A tryptophan flanked by a cysteine and several tyrosines marked the site on the target, a eukaryotic peptide-methionine (S)-S-oxide reductase. All structures and outcomes here were computed, and none was measured.

Target sequence: MGNELSEPTEPLNKIYPDDPIDPDTQRAAFANGCFWGTQKFFEKQFADGLKKSYVGYMGGTHESPTYNKVCNGDTGHAEVLYLEYYPSKVKYEDLCEYFWRMHDPTTLNRQGNDIGTQYRSALFYYNEDQLKIAGKVKDRIQRKINKPIVTTFEKASAFFIGEDYHQKYLENNYGGYCNHRLHW

Starting minibinder, 93 residues: GHHRGERRFTRNEVLFSLDLLFHQLTREANEELGDNEELQREIRREFSRLRDQAERAVIRAAERVSESELERFRRRFAREAREAARRRRARAQ

The two are predicted to dock like this:
């Protein structure tokens, strides 16, 4: 019977660090302001090096975050870009470099006029190697920036996939940029 | 020329349009409010409440929303949000 062997009746709305993954890919997760801008920049820069790119929420205590609830600023969640990338095509170090390059990492809990902990600069690491690599990249970038980098390094946890319509309409419904640009 | 019927939007397209407007209004209010963190939190909570209100109205509407209905939802939300921000700013002085 197909129903007894079928997938759950609802799509997964969250991804845990221990969930099965395509063995040819690895996870990465970044927060640096409005996640529409983060997704646009990363997809443009890394193209077919990314298998999956989802916007959503991570790092807070609310177990059923929605865009509106997270925008309250009291869930503890950041707006996050979740990636599954091919390490054969893209190095994690390059993802980290681009992450810092594309935003102002010196403003605590804000990115331009996007104010609140949901817009914090944060790097969510999935393992010790990612933490080490991210630390080295941060030190290198800090030498280029006159103000202290305030990016938090947070252990990756459940990624809550953002609403379906946030994934589909970024370039078609977006008249203004979120506050992202290349700083060098 | 052809007379085209009014465009229709899916529920999801309307909800996304409201989220974009919510984001824009929040940035606008933050710019006007300066660095008053408590006032910024109060404004975000009020805008969140107004956005939930608009979402509930959309859910009650037909499966598809006309362009004129969408514009009415957006104008009402924007008006109420800006008024709420003005009232909160005035009390903080």
């Amino acid at each position: 019977m197909g129903n007894e062997l079928s997938e759950p009746t609802e799509p997964l709305n969250k991804i845990y660090p221990d969930d099965p993954i395509d063995p040819d890919t690895q996870r990465a997760a970044f927060a640096n302001g409005c996640f529409w801008g983060t997704q646009k920049f990363f997809e443009k820069q890394f193209a077919d090096g990314l298998k999956k790119s989802y916007v959503g929420y991570m790092g807070g205590t609310h177990e059923s975050p929605t865009y509106n609830k997270v925008c309250n600023g009291d869930t503890g969640h950041a707006e996050v870009l979740y990636l599954e990338y091919y390490p054969s095509k893209v190095k994690y170090e390059d993802l980290c470099e681009y992450f810092w390059r594309m935003h102002d990492p010196t403003t605590l809990n804000r990115q331009g006029n996007d104010i609140g902990t949901q817009y914090r600069s944060a790097l969510f690491y999935y393992n010790e190697d990612q933490l080490k690599i991210a630390g080295k990249v941060k030190d290198r970038i800090q030498r280029k920036i006159n103000k202290p980098i305030v990016t938090t390094f947070e252990k990756a946890s459940a990624f809550f996939i953002g609403e379906d319509y946030h994934q589909k309409y970024l370039e078609n419904n977006y008249g203004g940029y979120c506050n992202h640009r290349l700083h060098w | 020329g052809h007379h085209r019927g009014e465009r229709r939007f899916t529920r999801n397209e309307v909800l996304f349009s409201l989220d974009l407007l919510f984001h824009q209004l929040t940035r606008e209010a933050n710019e006007e409010l300066g660095d008053n963190e408590e006032l910024q939190r109060e404004i975000r909570r009020e805008f969140s409440r107004l956005r939930d209100q608009a979402e509930r109205a959309v859910i009650r509407a037909a499966e598809r929303v006309s362009e004129s209905e969408l514009e009415r939802f957006r104008r009402r939300f924007a008006r109420e949000a800006r008024e709420a921000a003005r009232r909160r700013r005035a009390r903080a002085q």

The binder's first helix laid Phe16, Leu20 and His23 against that tryptophan, target Trp36, while binder Asp19 and His23 hydrogen-bonded to target His166 and Asp114, respectively. The second helix reached target Asn68, Asn72 and Ile115. Each mutant was made from the running best, initially this starting design.

The first mutant carried F22R, replacing a phenylalanine that lay against target Asn68 and Cys71. Against the running best, F22R won on predicted binding and was kept. The arginine still touched Cys71 and added a hydrogen bond to Asn68, suggesting that a long polar side chain suited this amide better than a ring did.

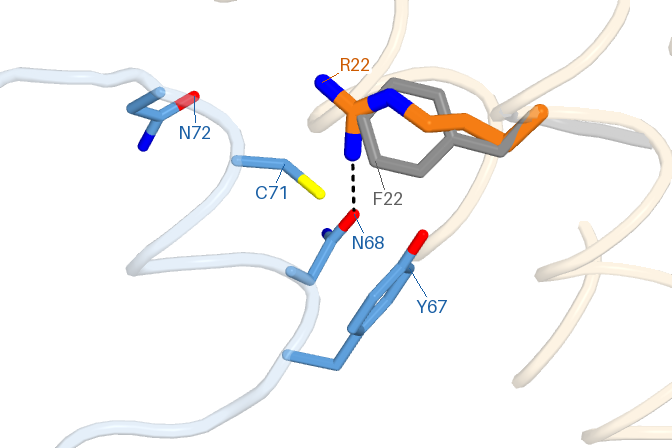
F22R, with the old side chain in gray, the new one in orange, and target Tyr67, Asn68, Cys71 and Asn72 in blue. Only one of the repeated predictions is pictured each time, with dashes for its possible hydrogen bonds; the description keeps to bonds found in a majority of the models.

Next came L15M, F16H and R22F. Binder Leu15 had touched target Tyr165, Phe16 had sat among target Trp36, Tyr165, His166 and Tyr169, and Arg22 had bonded to target Asn68. The mutant lost heavily to the running best on predicted affinity. No reliable pose emerged; a more polar ring at 16 may have compounded the reversal of F22R.

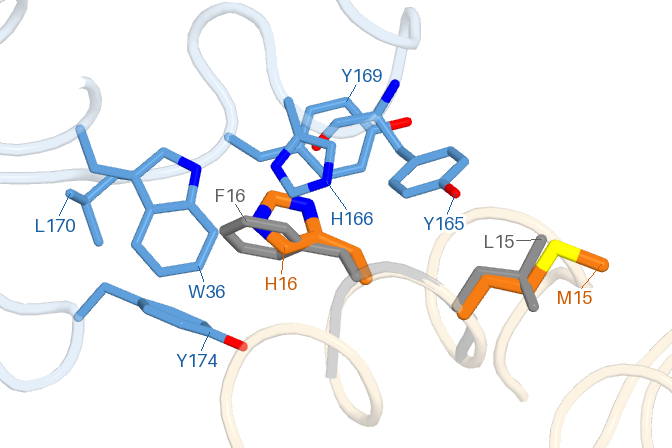
F16H and L15M, overlaid on the earlier pose, near target Trp36, Tyr165 and Tyr169.

E13F and N30A replaced a glutamate with no lasting target contact and an asparagine that bonded to the backbone of target Asn113 and touched Ile115. Binding-wise, the mutant was predicted to be severely impaired. Its placement was uncertain. Alanine could not supply that hydrogen bond, but either replacement might have been responsible.

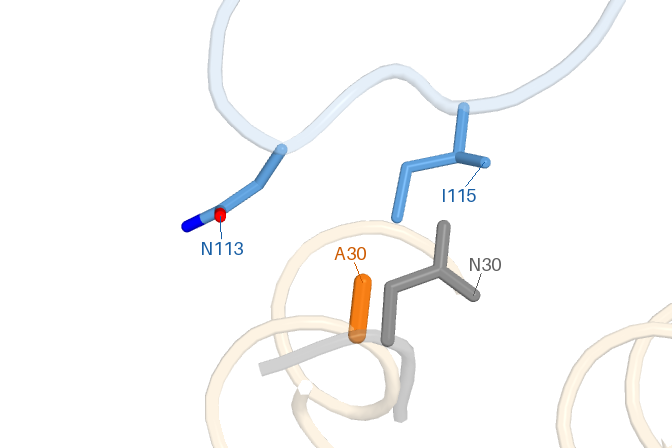
N30A beside target Asn113 and Ile115.

F16Y, L20D and R22D changed two residues lying on target Trp36 and the partner of target Asn68. The bottom line was much poorer modelled binding. The complex had no dependable geometry. Putting a carboxylate against tryptophan was one plausible cost among several.

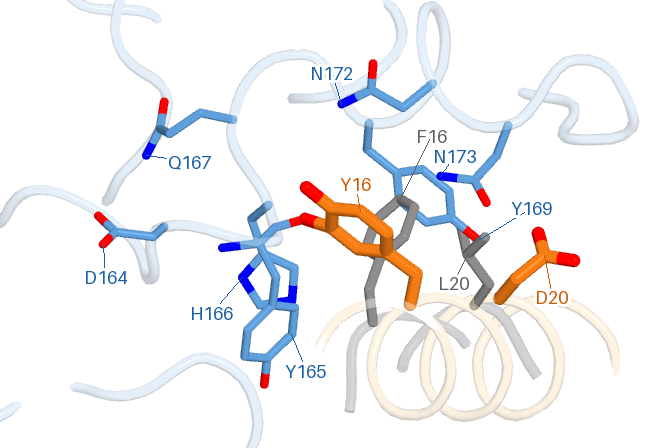
F16Y and L20D with target Tyr165, His166 and Tyr169.

R27H replaced an arginine that by then rested on target Tyr177. Predicted recognition of the target was about equal to that of the running best, so the arginine stayed. The histidine touched and hydrogen-bonded to target Asn113 instead, apparently an even trade.

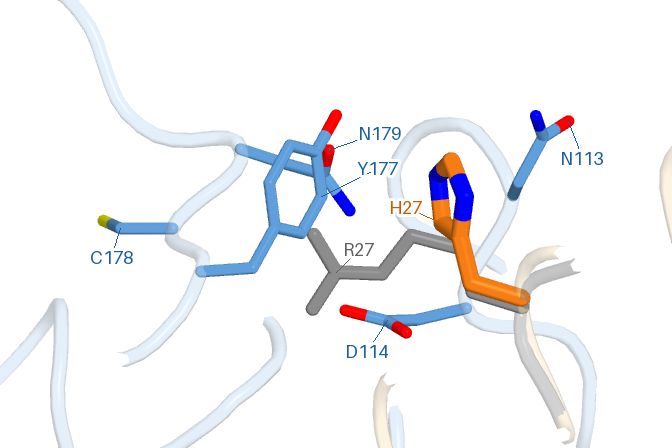
R27H near target Asn113, Asp114 and Tyr177.

R45S shortened a second-helix residue that only grazed target Asn72. The mutant's computed binding roughly paralleled that of the running best, and it was not kept. Ser45 bonded to Asn72 through its own backbone, and binder Arg22 gained a bond to the backbone of target Asn68. The side chain at 45 probably mattered little.

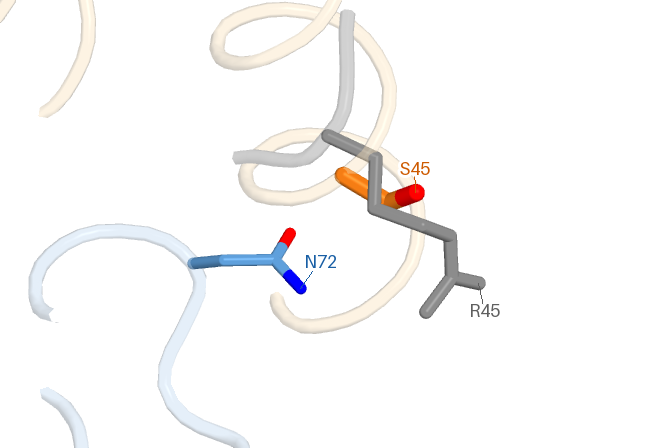
R45S beside target Asn72.

L15F and R27Q replaced the leucine on target Tyr165 and the arginine on target Tyr177. Against the running best, the pair won on predicted binding, and both were carried forward. Binder Phe15 stayed on Tyr165, while Gln27 touched target Asn113, Asp114 and Tyr177 and hydrogen-bonded to Asp114. Aromatic packing, the new bond or both may have helped.

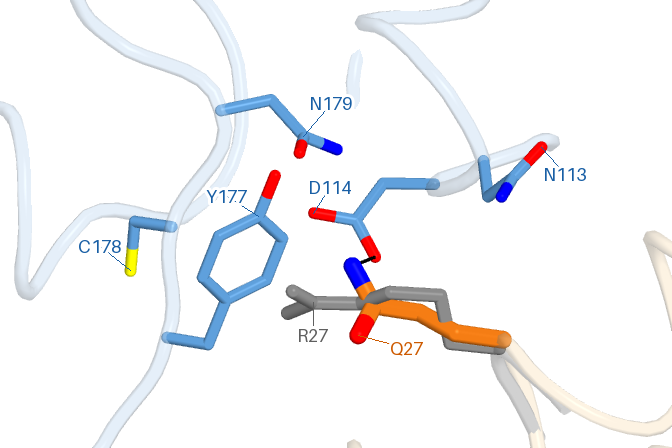
R27Q among target Asn113, Asp114 and Tyr177.

F16L removed a ring that contacted target Trp36, Tyr165, His166, Tyr169 and Tyr174. The mutant about tied with the running best on predicted affinity and was set aside. The leucine retained only Tyr165, which suggested that a smaller hydrophobic group was sufficient here.

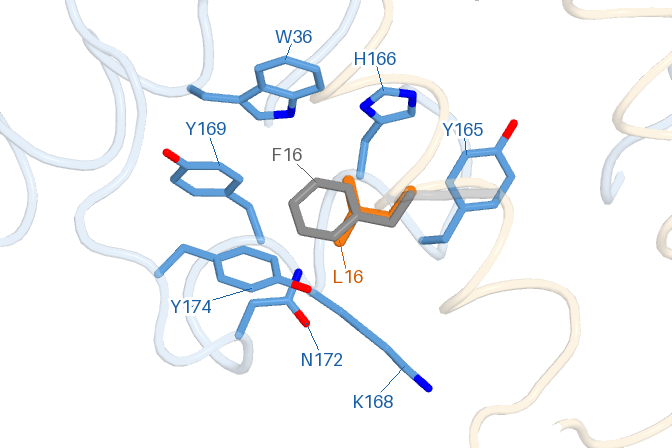
F16L near target Trp36, Tyr165, His166 and Tyr169.

F16D and R22Y replaced the same phenylalanine and the arginine on target Asn68 and Cys71. Binding-wise, the modelled mutant was badly impaired. It could not be placed with confidence. Charge among the aromatic rings and loss of the arginine's hydrogen bond were both plausible causes.

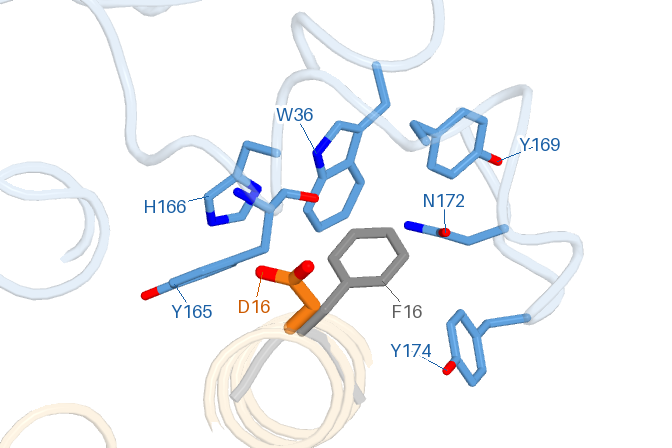
F16D, overlaid on the earlier pose, among target Trp36, Tyr165 and Tyr169.

F15Y, F16Y and R22L altered both phenylalanines touching target Tyr165, along with the arginine bonded to target Asn68. The bottom line was far poorer predicted binding. No trustworthy pose was found. Leucine lacked the arginine's side-chain donors, and the added hydroxyls may have been costly to bury.

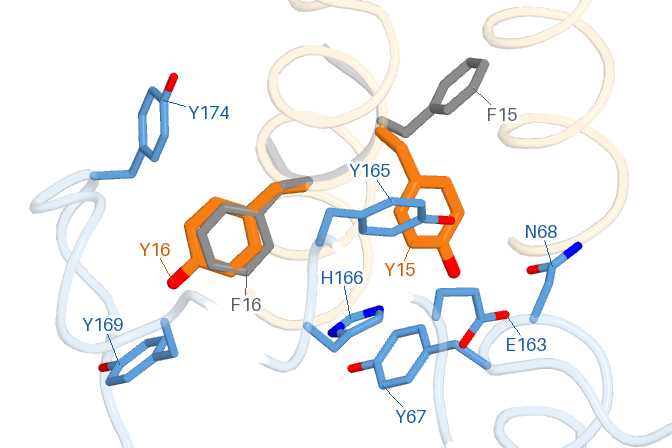
F15Y and F16Y, overlaid on the earlier pose, near target Tyr165, His166 and Tyr169.

In the D19E and L20D mutant, the old aspartate had touched target Tyr67 and bonded to His166, and the old leucine had met target Trp36, Tyr169 and Tyr174. Computed recognition was much poorer than in the running best. The binding geometry was unresolved. The longer acid may have misaligned the hydrogen bond, or charge at 20 may have spoiled hydrophobic packing.

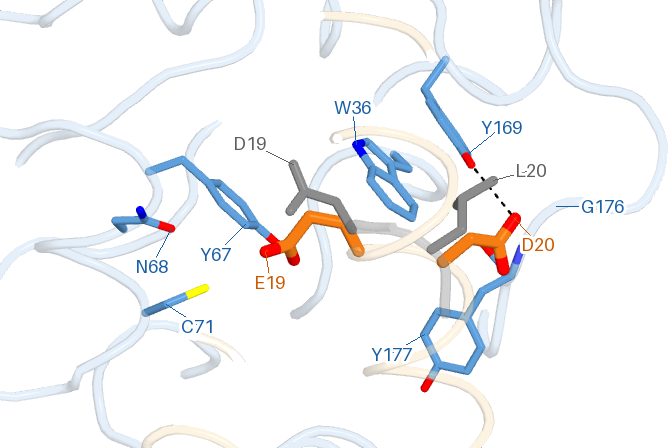
D19E and L20D with target Trp36, Tyr67 and Tyr169.

E13L alone replaced the first-helix glutamate that had no consistent target partner. In predicted binding, the mutant greatly underperformed the running best. The leucine found no steady partner either, and binder Arg44 lost contact with target Asn72. The contacts did not explain so large a drop.

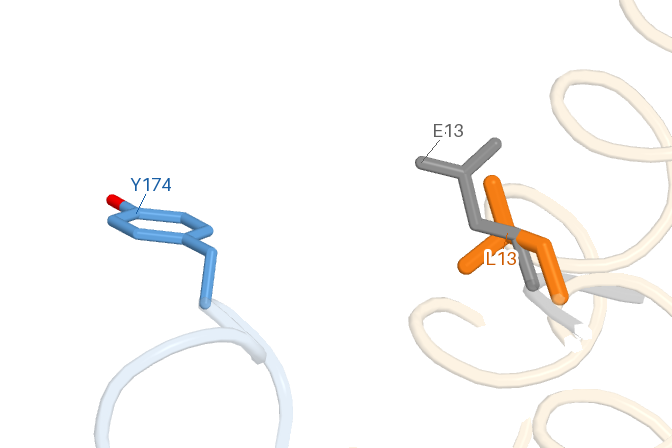
E13L with target Tyr174.

N12D, F16L and L20V replaced an asparagine on target Tyr165 and two hydrophobic residues sharing target Trp36, Tyr169 and Tyr174. Against the running best, the trio won on modelled binding and was kept. Binder Asp12 touched Tyr165, Leu16 touched Tyr165 and Tyr169, and Val20 touched Trp36 and Tyr169. Since F16L alone had about tied, the gain probably involved N12D, L20V or the combination, perhaps through a closer fit of smaller side chains.

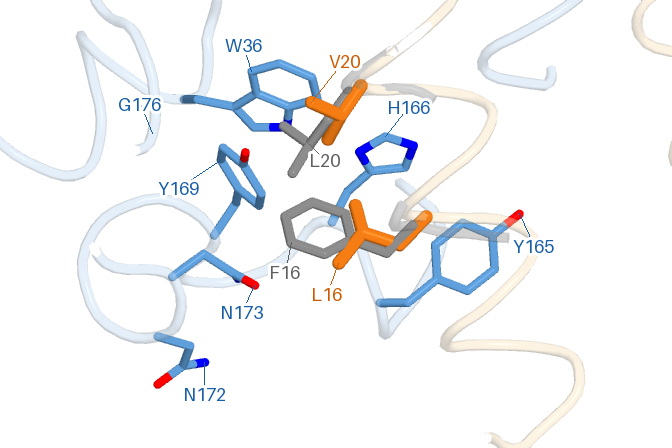
F16L and L20V near target Trp36, Tyr165 and Tyr169.

E31V and Q40R changed a glutamate that brushed target Asn113 and a glutamine lying on target Ile115. The mutant won on predicted affinity and became the running best. Both new residues kept the old contacts, leaving the gain unexplained and attributable to neither alone.

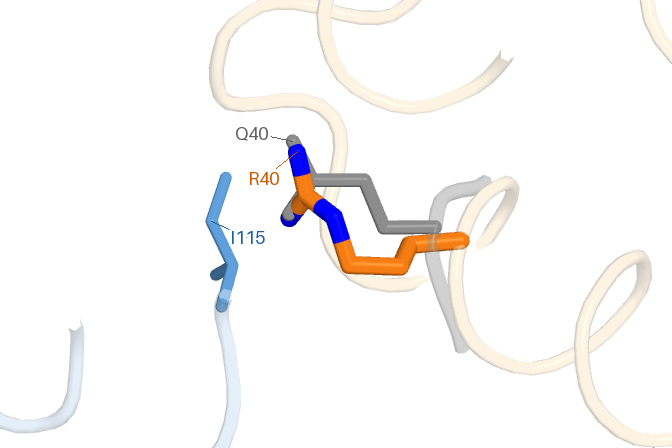
Q40R beside target Ile115.

S48N enlarged a second-helix serine that hydrogen-bonded to target Asn68 and Asn72. Binding-wise, the mutant was predicted to be strongly impaired. The asparagine still bonded to both, but the bond from its own backbone to Asn68 disappeared, as did binder Arg51's contact with that residue. The extra bulk may have disturbed a close approach of the helix.

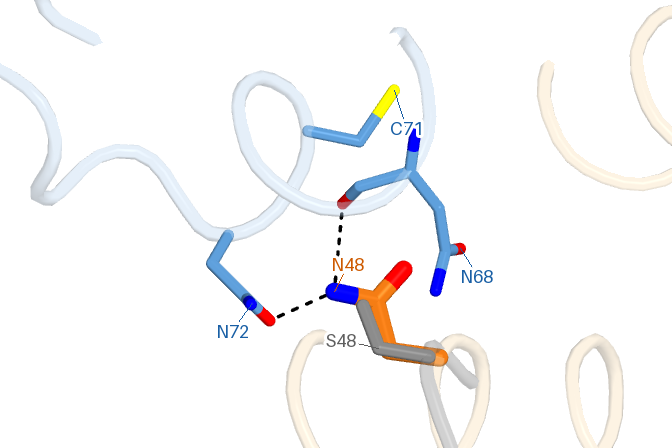
S48N near target Asn68, Cys71 and Asn72.

R44N replaced an arginine that touched target Asn72 and bonded to the backbone of target Ile115. The bottom line was improved predicted binding, and the replacement was kept. Binder Asn44 stayed on Asn72 and bonded to the backbone of target Cys71, while binder Asp19 gained contact with target Trp36. The shorter side chain may have let the binder seat more snugly.

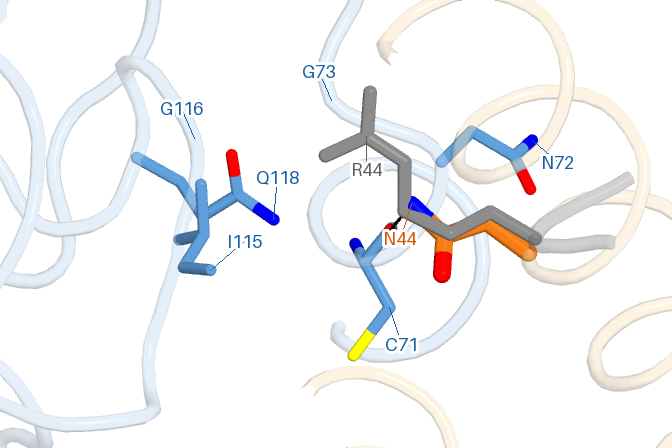
R44N near target Cys71, Asn72 and Ile115.

R40Y exchanged the arginine resting on target Ile115 for an aromatic residue. Modelled recognition was far poorer than in the running best. The tyrosine still touched Ile115, but binder Leu16 lost target Tyr174 and binder Asp19 lost target Trp36. The stiff ring may have shifted the binder in a way that flexible glutamine and arginine had not.

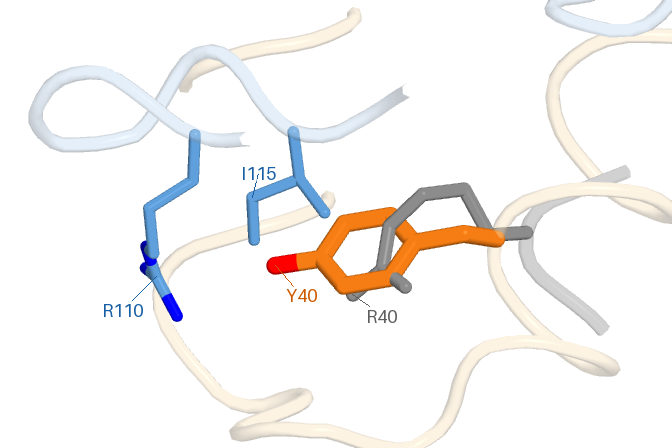
R40Y with target Arg110 and Ile115.

L16W and D19H replaced the leucine on target Tyr165, Tyr169, Asn172 and Tyr174 and the aspartate bonded to target His166. The mutant's computed binding fell far short of the running best. Binder Trp16 reached target Trp36 and Asn173 and bonded to the Asn172 backbone, but binder His19 touched His166 without a hydrogen bond. Binder Val20, Asn44 and Arg51 also lost contacts, so crowding or the missing bond probably outweighed the additions.

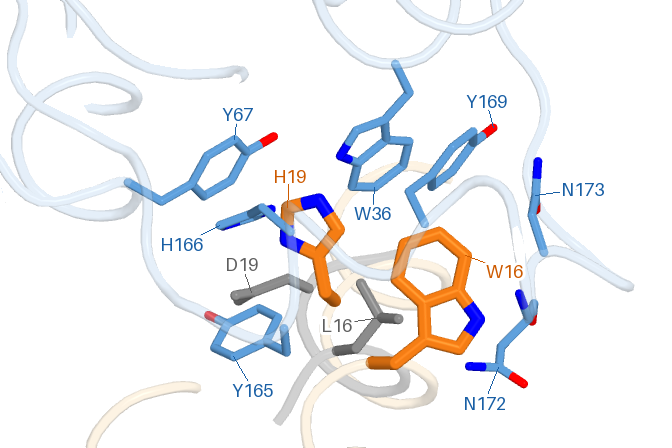
L16W and D19H among target Trp36, His166, Tyr169 and Asn172.

The best design overall was the R44N mutant, carrying N12D, L15F, F16L, L20V, F22R, R27Q, E31V, Q40R and R44N. It was predicted to bind far better than the start, with a confidently modelled interface.

Final sequence: GHHRGERRFTRDEVFLSLDVLRHQLTQEANVELGDNEELRREINREFSRLRDQAERAVIRAAERVSESELERFRRRFAREAREAARRRRARAQ

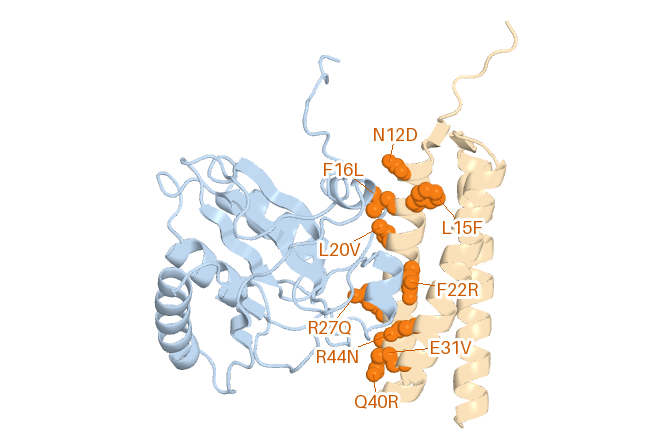
The final complex, with the target in pale blue, the binder in pale orange and side chains differing from the start as orange spheres.

The predictions favored a hydrophobic first-helix face, with binder Phe15, Leu16 and Val20 against target Trp36, Tyr165, Tyr169 and Tyr174, and binder Asp12 at its edge. Around it they favored hydrogen bonds from binder to target: Asp19 to His166, Arg22 to Asn68, His23 and Gln27 to Asp114, and Asn30 to the Asn113 backbone. On the second helix they favored flexible Arg40 on target Ile115, and short polar Asn44, Ser48 and Asp52 along target Asn68, Cys71 and Asn72. Only the gains from Arg22 and Asn44 were isolated, and binder His23 and Asp52 were never varied.

The clearest things to avoid in the binder, by these predictions, were leucine in place of Glu13, tyrosine at 40 and asparagine at 48. Polar or very bulky residues at 16, aspartate at 20, and replacements of Asp19 or Arg22 were also disfavored, although each was tried only alongside other changes.